# Reading mutations in a minibinder for a TIGR03067 domain-containing protein

The target is a TIGR03067 domain-containing protein from Bacteria candidate phyla.

Target sequence: MLLMLLSLGGGKAPSPAAAVPAATTADTVVGVWRGTWAAQDAEDRVPVEAILTAPSKEGQMLALLATGAGRARRTTRITGRLELDGVRFALPGGGSLRLAAASASRLIGVVKGVSKPASVPGDGTLELTRVRR

Starting binder: DVIDRFLANPENRRAVEELVREARRSGAFDDDDEAPEEMVERIRAAIDRIAASVPELFEAERRALRDNPEFALSFLADALEQ

A model of the two together, with the target as the first chain:
């Protein structure tokens, strides 16, 4: 609803370039991150922890992803690559996760293409805060 | 899966099963409680044994799991259920 209200407000859209403040590099994404996965067709946000590791010489990055809490906590190994404006990981089930640094301590993620049944929460967004390097 | 071969050995599987069961029964990592140092050391030893037996496990992954024992416990538990 808020996006629709902004588009209906009649003013010019804010410049997207001004809203992308930080370069995404290996140094800005490596580390331990926690936050939430907000799948677009689910009511509840799912807790998430991600451990992003340094890229290999070939530019491959490995991440360890945990979703859920307690006995519902599930882990997944995912691989991906550093791109010009983010890190893209392949997800089990055919989808992708793109992560971009919003700051040194914040990652924003977008998930697209997850097919059901899935071992991950599904298409939507992630918001992650750095726990440590 | 990279650790399925490790778990195909019955003694390795039993050791991991016992570790996960004991950690869950004792409430390790529940709420704000830190796990006992002995439990953390057992989790790290399991990760090291897997890394020694499974060359496909990256050194960065071994280090990440050792530095994050709650995550490592979840990793081991999920591997048993596969």
């Amino acid at each position: 609803m808020l996006l629709m209200l902004l588009s209906l407000g009649g003013g010019k859209a804010p410049s997207p370039a001004a809203a992308v403040p930080a370069a995404t590099t290996a140094d800005t994404v490596v580390g331990v991150w926690r936050g939430t996965w907000a799948a677009q067709d689910a009511e509840d946000r799912v807790p998430v922890e991600a451990i992003l590791t340094a890229p290999s010489k070939e530019g491959q990055m490995l991440a360890l992803l945990a979703t859920g809490a307690g006995r519902a906590r599930r882990t997944t190994r995912i691989t991906g690559r550093l791109e010009l404006d983010g890190v893209r990981f392949a997800l089990p089930g055919g989808g992708s996760l793109r992560l971009a640094a919003a700051s040194a301590s914040r990652l924003i993620g977008v998930v697209k293409g997850v097919s059901k049944p899935a071992s991950v929460p599904g298409d939507g967004t992630l918001e992650l805060t750095r726990v440590r390097r | 899966d990279v650790i399925d071969r490790f778990l195909a050995n019955p003694e390795n599987r039993r050791a991991v099963e016992e570790l996960v069961r004991e950690a869950r029964r004792s409430g390790a990592f529940d709420d704000d409680d830190e796990a006992p140092e002995e439990m953390v050391e057992r989790i790290r030893a399991a990760i090291d044994r897997i890394a020694a037996s499974v060359p496909e496990l990256f050194e960065a992954e071994r280090r990440a799991l050792r530095d994050n024992p709650e995550f490592a416990l979840s990793f081991l538990a999920d591997a048993l259920e596969q």

All structures and mutation effects described here come from computer predictions, not measurements.

## R24A and S74R

Binder R24 sits near the like-charged target R71, and binder S74 hydrogen-bonds to target R73. What happens when the starting design, our first baseline, takes R24A and S74R?

Predicted affinity is much lower, and the variant has no reliable bound pose. R24A removes one possible repulsion, but S74R probably creates another by placing a positive charge beside target R73.

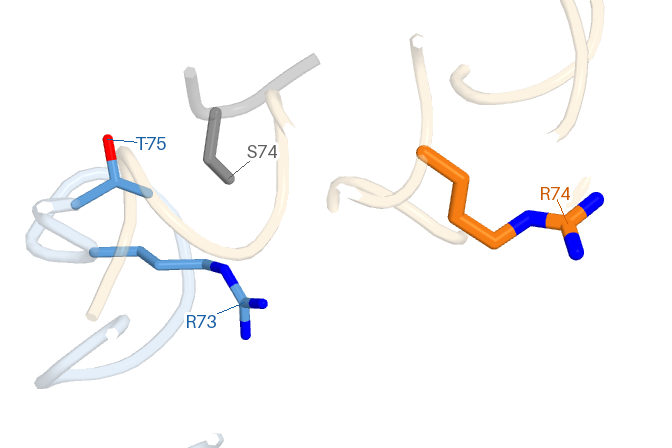
S74R is overlaid on the baseline pose near target R73 and T75, with the old side chain gray, the new one orange and target residues blue. The close-ups each come from a single predicted structure, whose polar contacts are dashed; the discussion ignores those that don't recur across predictions.

## S74D and F75Y

In the binder's fifth helix, S74 bonds to target R73 while F75 only grazes target T75. How do S74D and F75Y fare?

The variant scores far above the baseline and replaces it. D74 forms a salt bridge with R73, and Y75 rests against target L64 and T76, although binder F71 loses contact with target E49. Charge pairing and fuller aromatic packing could both contribute.

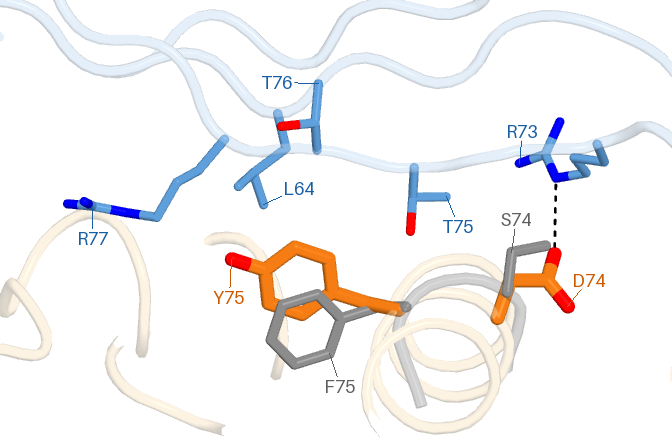
F75Y and S74D appear with target L64, R73, T75, T76 and R77.

## E61W, F71Y and D78Y

Binder E61 lies against target L62 and forms a salt bridge with R77. Binder F71 contacts target I51, L64, L65, A66 and T75, and binder D78 hydrogen-bonds to T75, including its backbone. What comes of E61W, F71Y and D78Y?

They are predicted to be very harmful, leaving no dependable pose. Bulky rings replace both acidic side chains, and a hydroxyl enters a largely nonpolar patch. Any of these could be responsible.

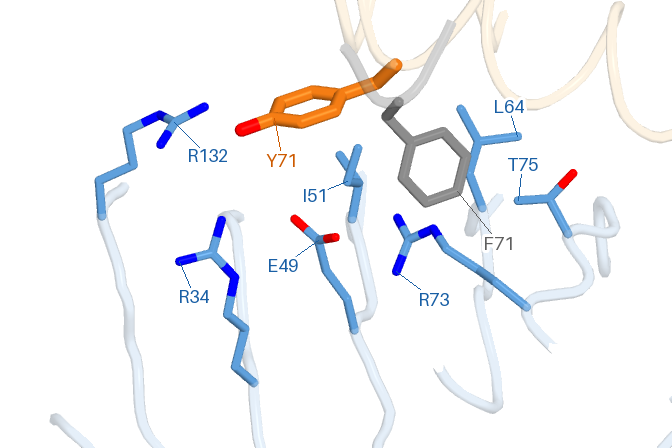
F71Y is overlaid on the baseline pose among target residues including E49, I51, L64 and T75.

## E61D and L65F

In the binder's fourth helix, E61 reaches target L62 and R77, and L65 meets target L64. What do E61D and L65F do?

They are expected to reduce affinity sharply, and the binder's placement becomes uncertain. Aspartate keeps the charge but may be too short to serve as glutamate does, while phenylalanine may crowd L64.

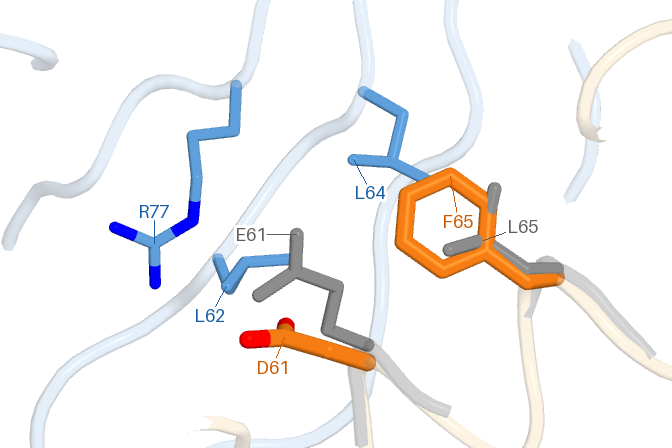
E61D and L65F are overlaid on the baseline pose beside target L62, L64 and R77.

## F58M and Y75H

Binder F58, in a loop, touches target L62, and binder Y75 lies on target L64 and T76. Where do F58M and Y75H leave the design?

It scores far below the baseline. M58 keeps L62 and adds target R77, but H75 trades the tyrosine's partners for target T75. The smaller, more polar ring may cover L64 poorly, though the methionine could share the blame.

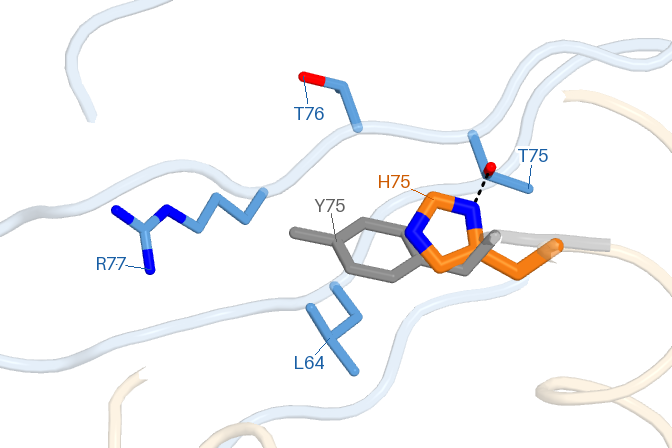
Y75H is shown with target L64, T75, T76 and R77.

## F58D and E61K

Binder F58 and E61 both touch target L62, and E61 pairs with target R77. What is the effect of F58D and E61K?

Predicted affinity is far lower, with no trustworthy pose. Lysine likely turns attraction to R77 into repulsion, and aspartate offers L62 little nonpolar surface.

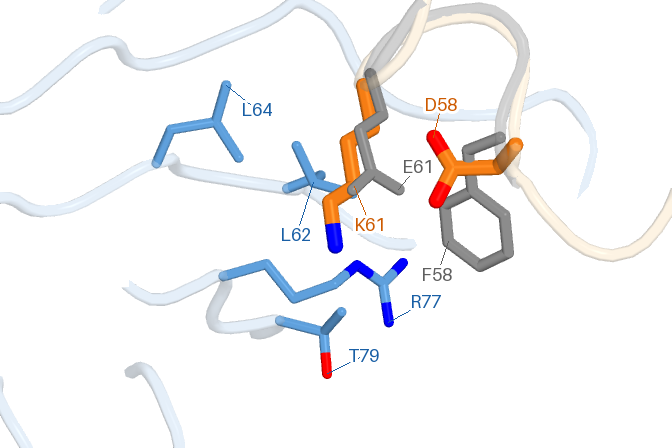
E61K and F58D are overlaid on the baseline pose near target L62, L64, R77 and T79.

## A60I and E61A

Binder A60 sits against target T53, while its neighbor E61 contacts target L62 and R77. How does the design respond to A60I and E61A?

The pair is predicted to be strongly harmful, and no convincing complex emerges. Alanine cannot make the salt bridge, and branched isoleucine may fit badly against T53.

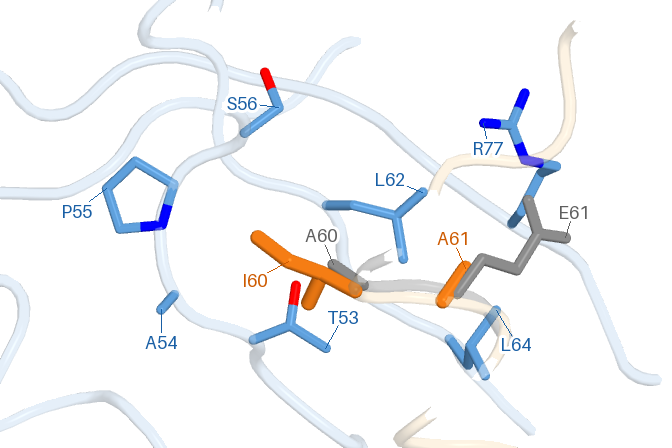
E61A and A60I are overlaid on the baseline pose with target residues including T53, L62 and R77.

## D78N and E81M

Binder D78 hydrogen-bonds to target T75, while binder E81 has no lasting contact in this baseline. What follows from D78N and E81M?

The variant scores below the baseline. N78 keeps the hydrogen bonds and packs against target R74 and T75, while M81 finds no steady partner. Elsewhere, binder E61 gains target L64 and F71 regains E49, but Y75 loses T76. Removing negative charge near the target's arginines may outweigh the added contacts.

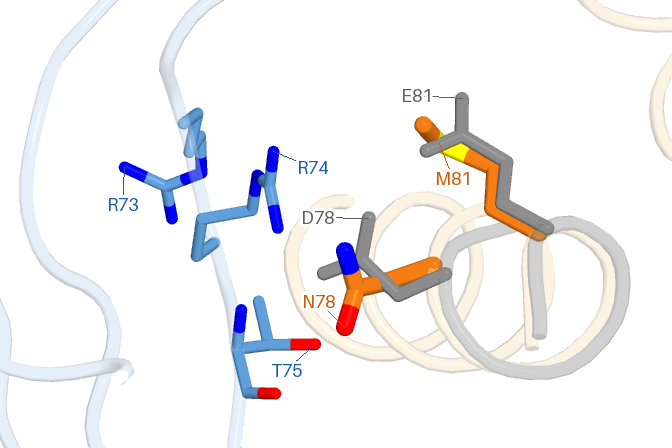
D78N and E81M appear beside target R73, R74 and T75.

## E61S and L65F

Binder E61 engages target L62 and R77, and binder L65 leans on target L64. What if E61S accompanies L65F?

Predicted affinity is again much lower, and the pose is unresolved. Serine lacks glutamate's reach and charge. Since L65F also accompanied E61D, however, the phenylalanine could explain both results.

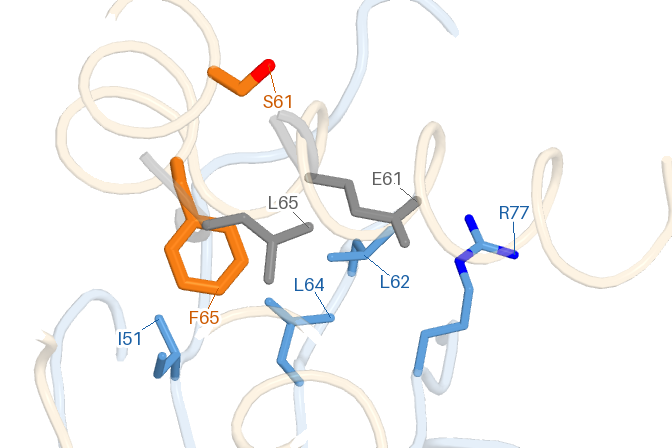
E61S and L65F are overlaid on the baseline pose near target I51, L62, L64 and R77.

## E61V, L65M and F71R

Binder E61, L65 and F71 together cover target L62, L64 and I51, with E61 also bridging to R77. What happens with E61V, L65M and F71R?

The combination is expected to reduce affinity greatly and yields no credible pose. Methionine is a mild substitution, but valine gives up the salt bridge, and arginine brings charge to a patch that seems better suited to a nonpolar ring.

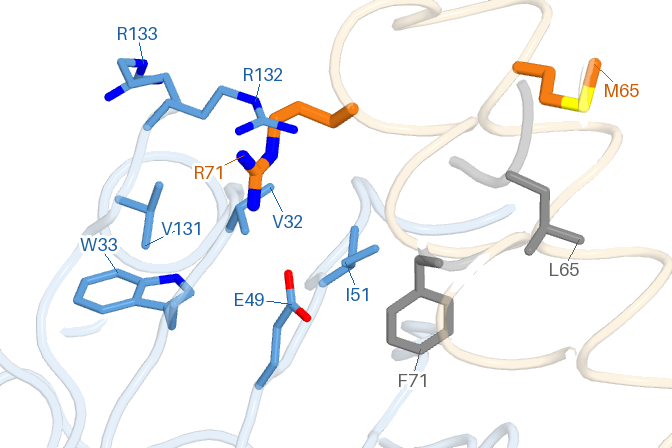
F71R and L65M are overlaid on the baseline pose with target residues including V32, E49, I51 and R132.

## F58E and Y75F

Binder F58 contacts target L62, and binder Y75 contacts target L64 and T76. How do F58E and Y75F compare with the baseline?

Predicted affinity is lower. E58 still touches L62, and binder E56 gains a backbone hydrogen bond to target R77, but F75 leaves L64 and T76 for R77. Tyrosine's hydroxyl may help position the ring, although F58E prevents a clean comparison.

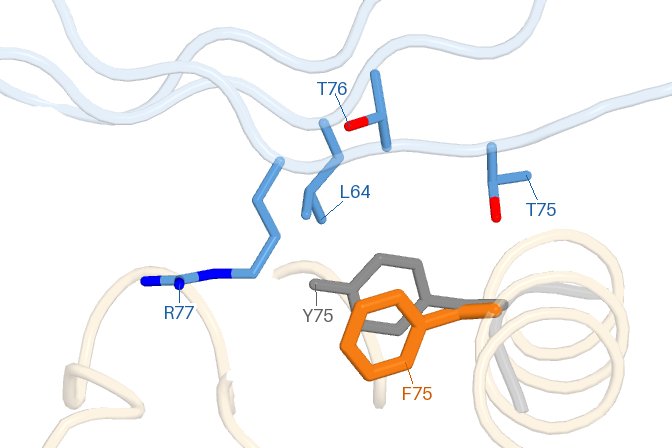
Y75F is shown with target L64, T75, T76 and R77.

## A8G and V40R

Neither A8, in the binder's first helix, nor V40, in its third, touches the target consistently. What do A8G and V40R bring?

They are predicted to be helpful, and the variant becomes the baseline. Both new residues remain without steady target partners, though binder F71 recovers its contact with target E49. The effect may be indirect, as the contacts do not readily explain it.

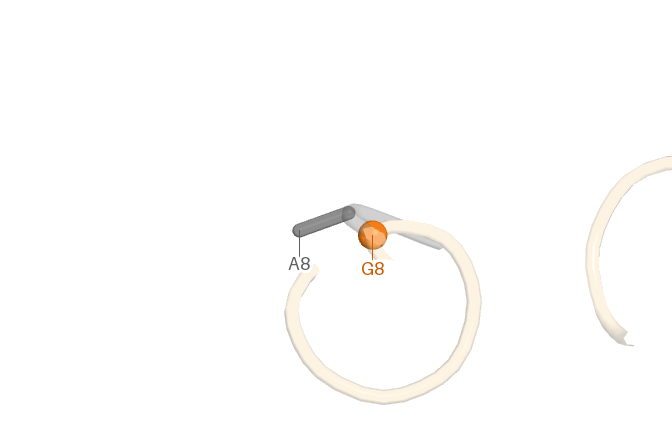
A8G is shown with no target residue close enough to draw.

## D1A, L65D and F71Y

In this baseline, binder D1 forms a salt bridge with target R77, L65 touches target L64, and F71 spans the patch around target I51. What results from D1A, L65D and F71Y?

The variant scores far below the baseline and lacks a well-defined pose. Placing aspartate against a leucine is a plausible cause, but the removed salt bridge and added hydroxyl may also matter.

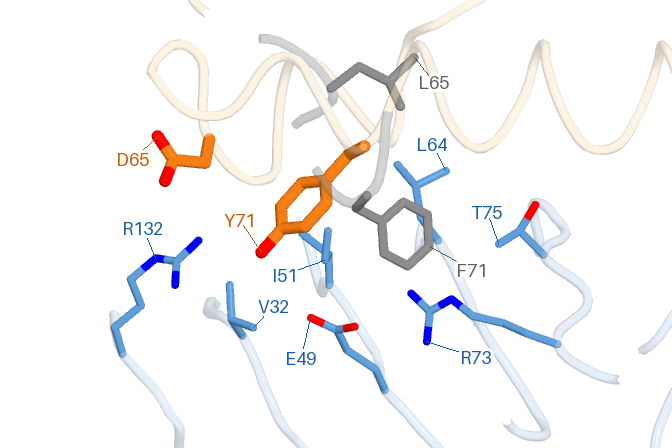
F71Y and L65D are overlaid on the baseline pose among target residues including E49, I51, L64 and T75.

## V16I and A60N

Binder V16, in the second helix, has no regular target partner, and binder A60 touches target T53. What do V16I and A60N do?

They are predicted to be harmless, with about the same result as the baseline, and are not carried forward. I16 makes no steady contact, while N60 keeps T53 and hydrogen-bonds to the backbone of target A54. The new bond may merely repay the cost of removing water from the amide.

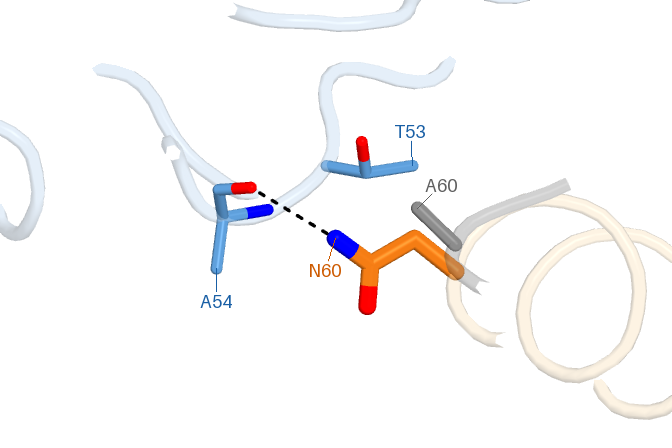
A60N appears beside target T53 and A54.

## E56P, F58H and A60N

In the binder loop before the fourth helix, E56 has no steady target contact and F58 meets target L62. Nearby, binder A60 meets target T53. How do E56P, F58H and A60N fare together?

They are expected to enhance affinity, and the new baseline keeps all three. H58 retains L62, N60 touches T53 and again bonds to the A54 backbone, and P56 has no steady partner. Because A60N brought no clear gain alongside V16I, the loop mutations may matter here, perhaps with proline steadying the approach to the helix.

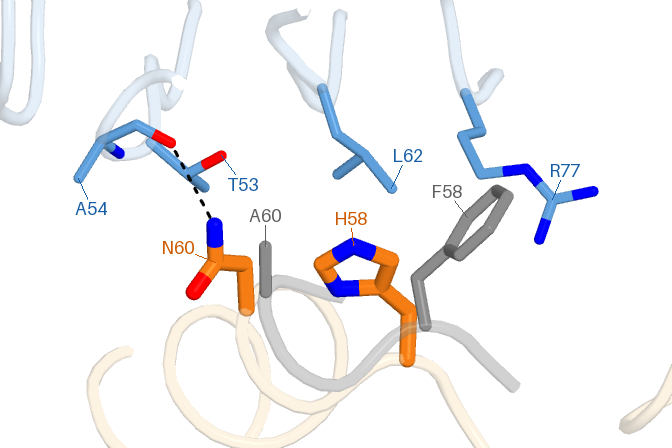
A60N and F58H are shown with target T53, A54, L62 and R77.

## A64I and D78N

Binder A64 lightly brushes target I51, T53 and L64, and binder D78 hydrogen-bonds to target T75. What is the effect of A64I and D78N?

Predicted affinity is far lower, and no reliable pose remains. D78N preserved a pose in an earlier variant, so suspicion falls on isoleucine, which may overfill a tight space. The baseline has since changed, so this remains an inference.

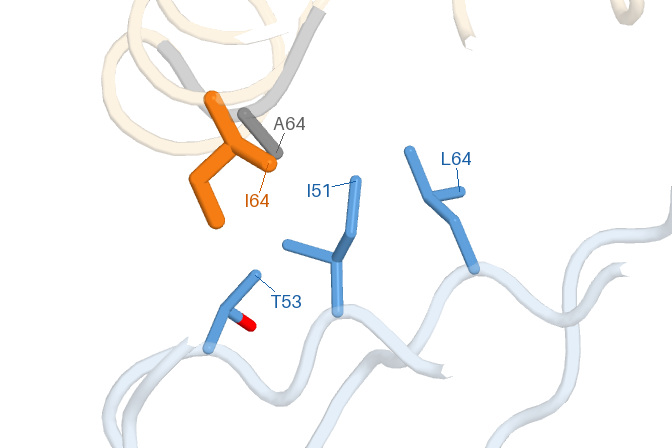
A64I is overlaid on the baseline pose near target I51, T53 and L64.

## L65S, N68Y and D74E

Binder L65 touches target L64, N68 rests on target I51 and hydrogen-bonds to R132, and D74 pairs with target R73. What comes of L65S, N68Y and D74E?

They are predicted to be very harmful, leaving the binding arrangement in doubt. Serine offers less nonpolar surface, tyrosine may disrupt the bond to R132, and longer glutamate may misplace its charge. Their effects cannot be separated.

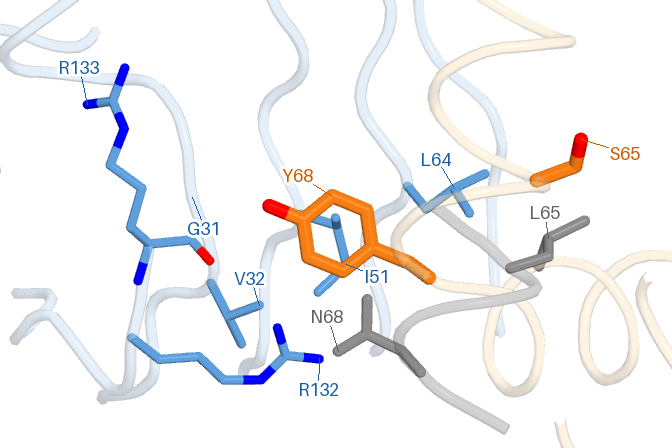
N68Y and L65S appear with target residues including V32, I51, L64 and R132.

## What the target wants from a binder

The best design carries A8G, V40R, E56P, F58H, A60N, S74D and F75Y. It scores far above the starting design, and its predicted interface is confident.

Final binder: DVIDRFLGNPENRRAVEELVREARRSGAFDDDDEAPEEMRERIRAAIDRIAASVPPLHENERRALRDNPEFALDYLADALEQ

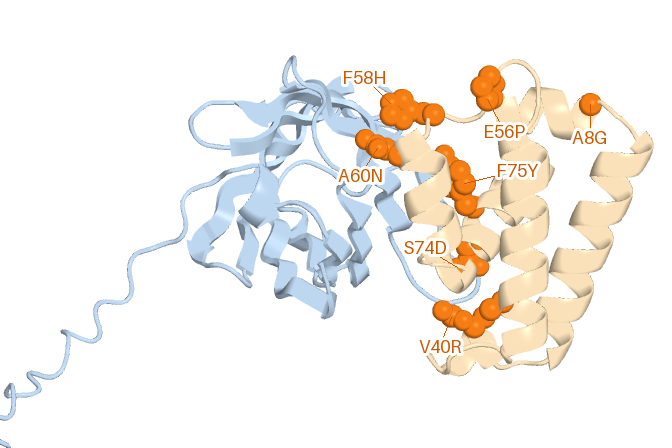
The whole final complex shows the target in pale blue, the binder in pale orange and side chains that differ from the start as orange spheres.

The predictions favor a binder that covers the target's nonpolar strand residues and offers acidic partners to the arginines beside them. Binder F71 supplies a ring for the patch around target I51, L64, L65 and A66, binder L65 adds nonpolar contact with L64, and binder Y75 lies across target L64, T76 and R77. Binder E61 touches target L62 and pairs with R77, while binder D74 pairs with target R73.

Polar side chains complete the interface, with binder D78 bonding to target T75, N68 to R132 and N60 to the A54 backbone. Binder position 58 keeps touching target L62 with several kinds of side chain, including the final histidine.

The predictions argue against positive charge at binder positions 61 and 74, charged or small polar replacements for L65, replacing F71 or Y75, bulk at position 64, and removing acidic groups near the target's arginines. Every variant that changes E61, L65 or F71 loses its reliable pose. Since mutations always came in groups, these preferences are better supported as a pattern than at any single position.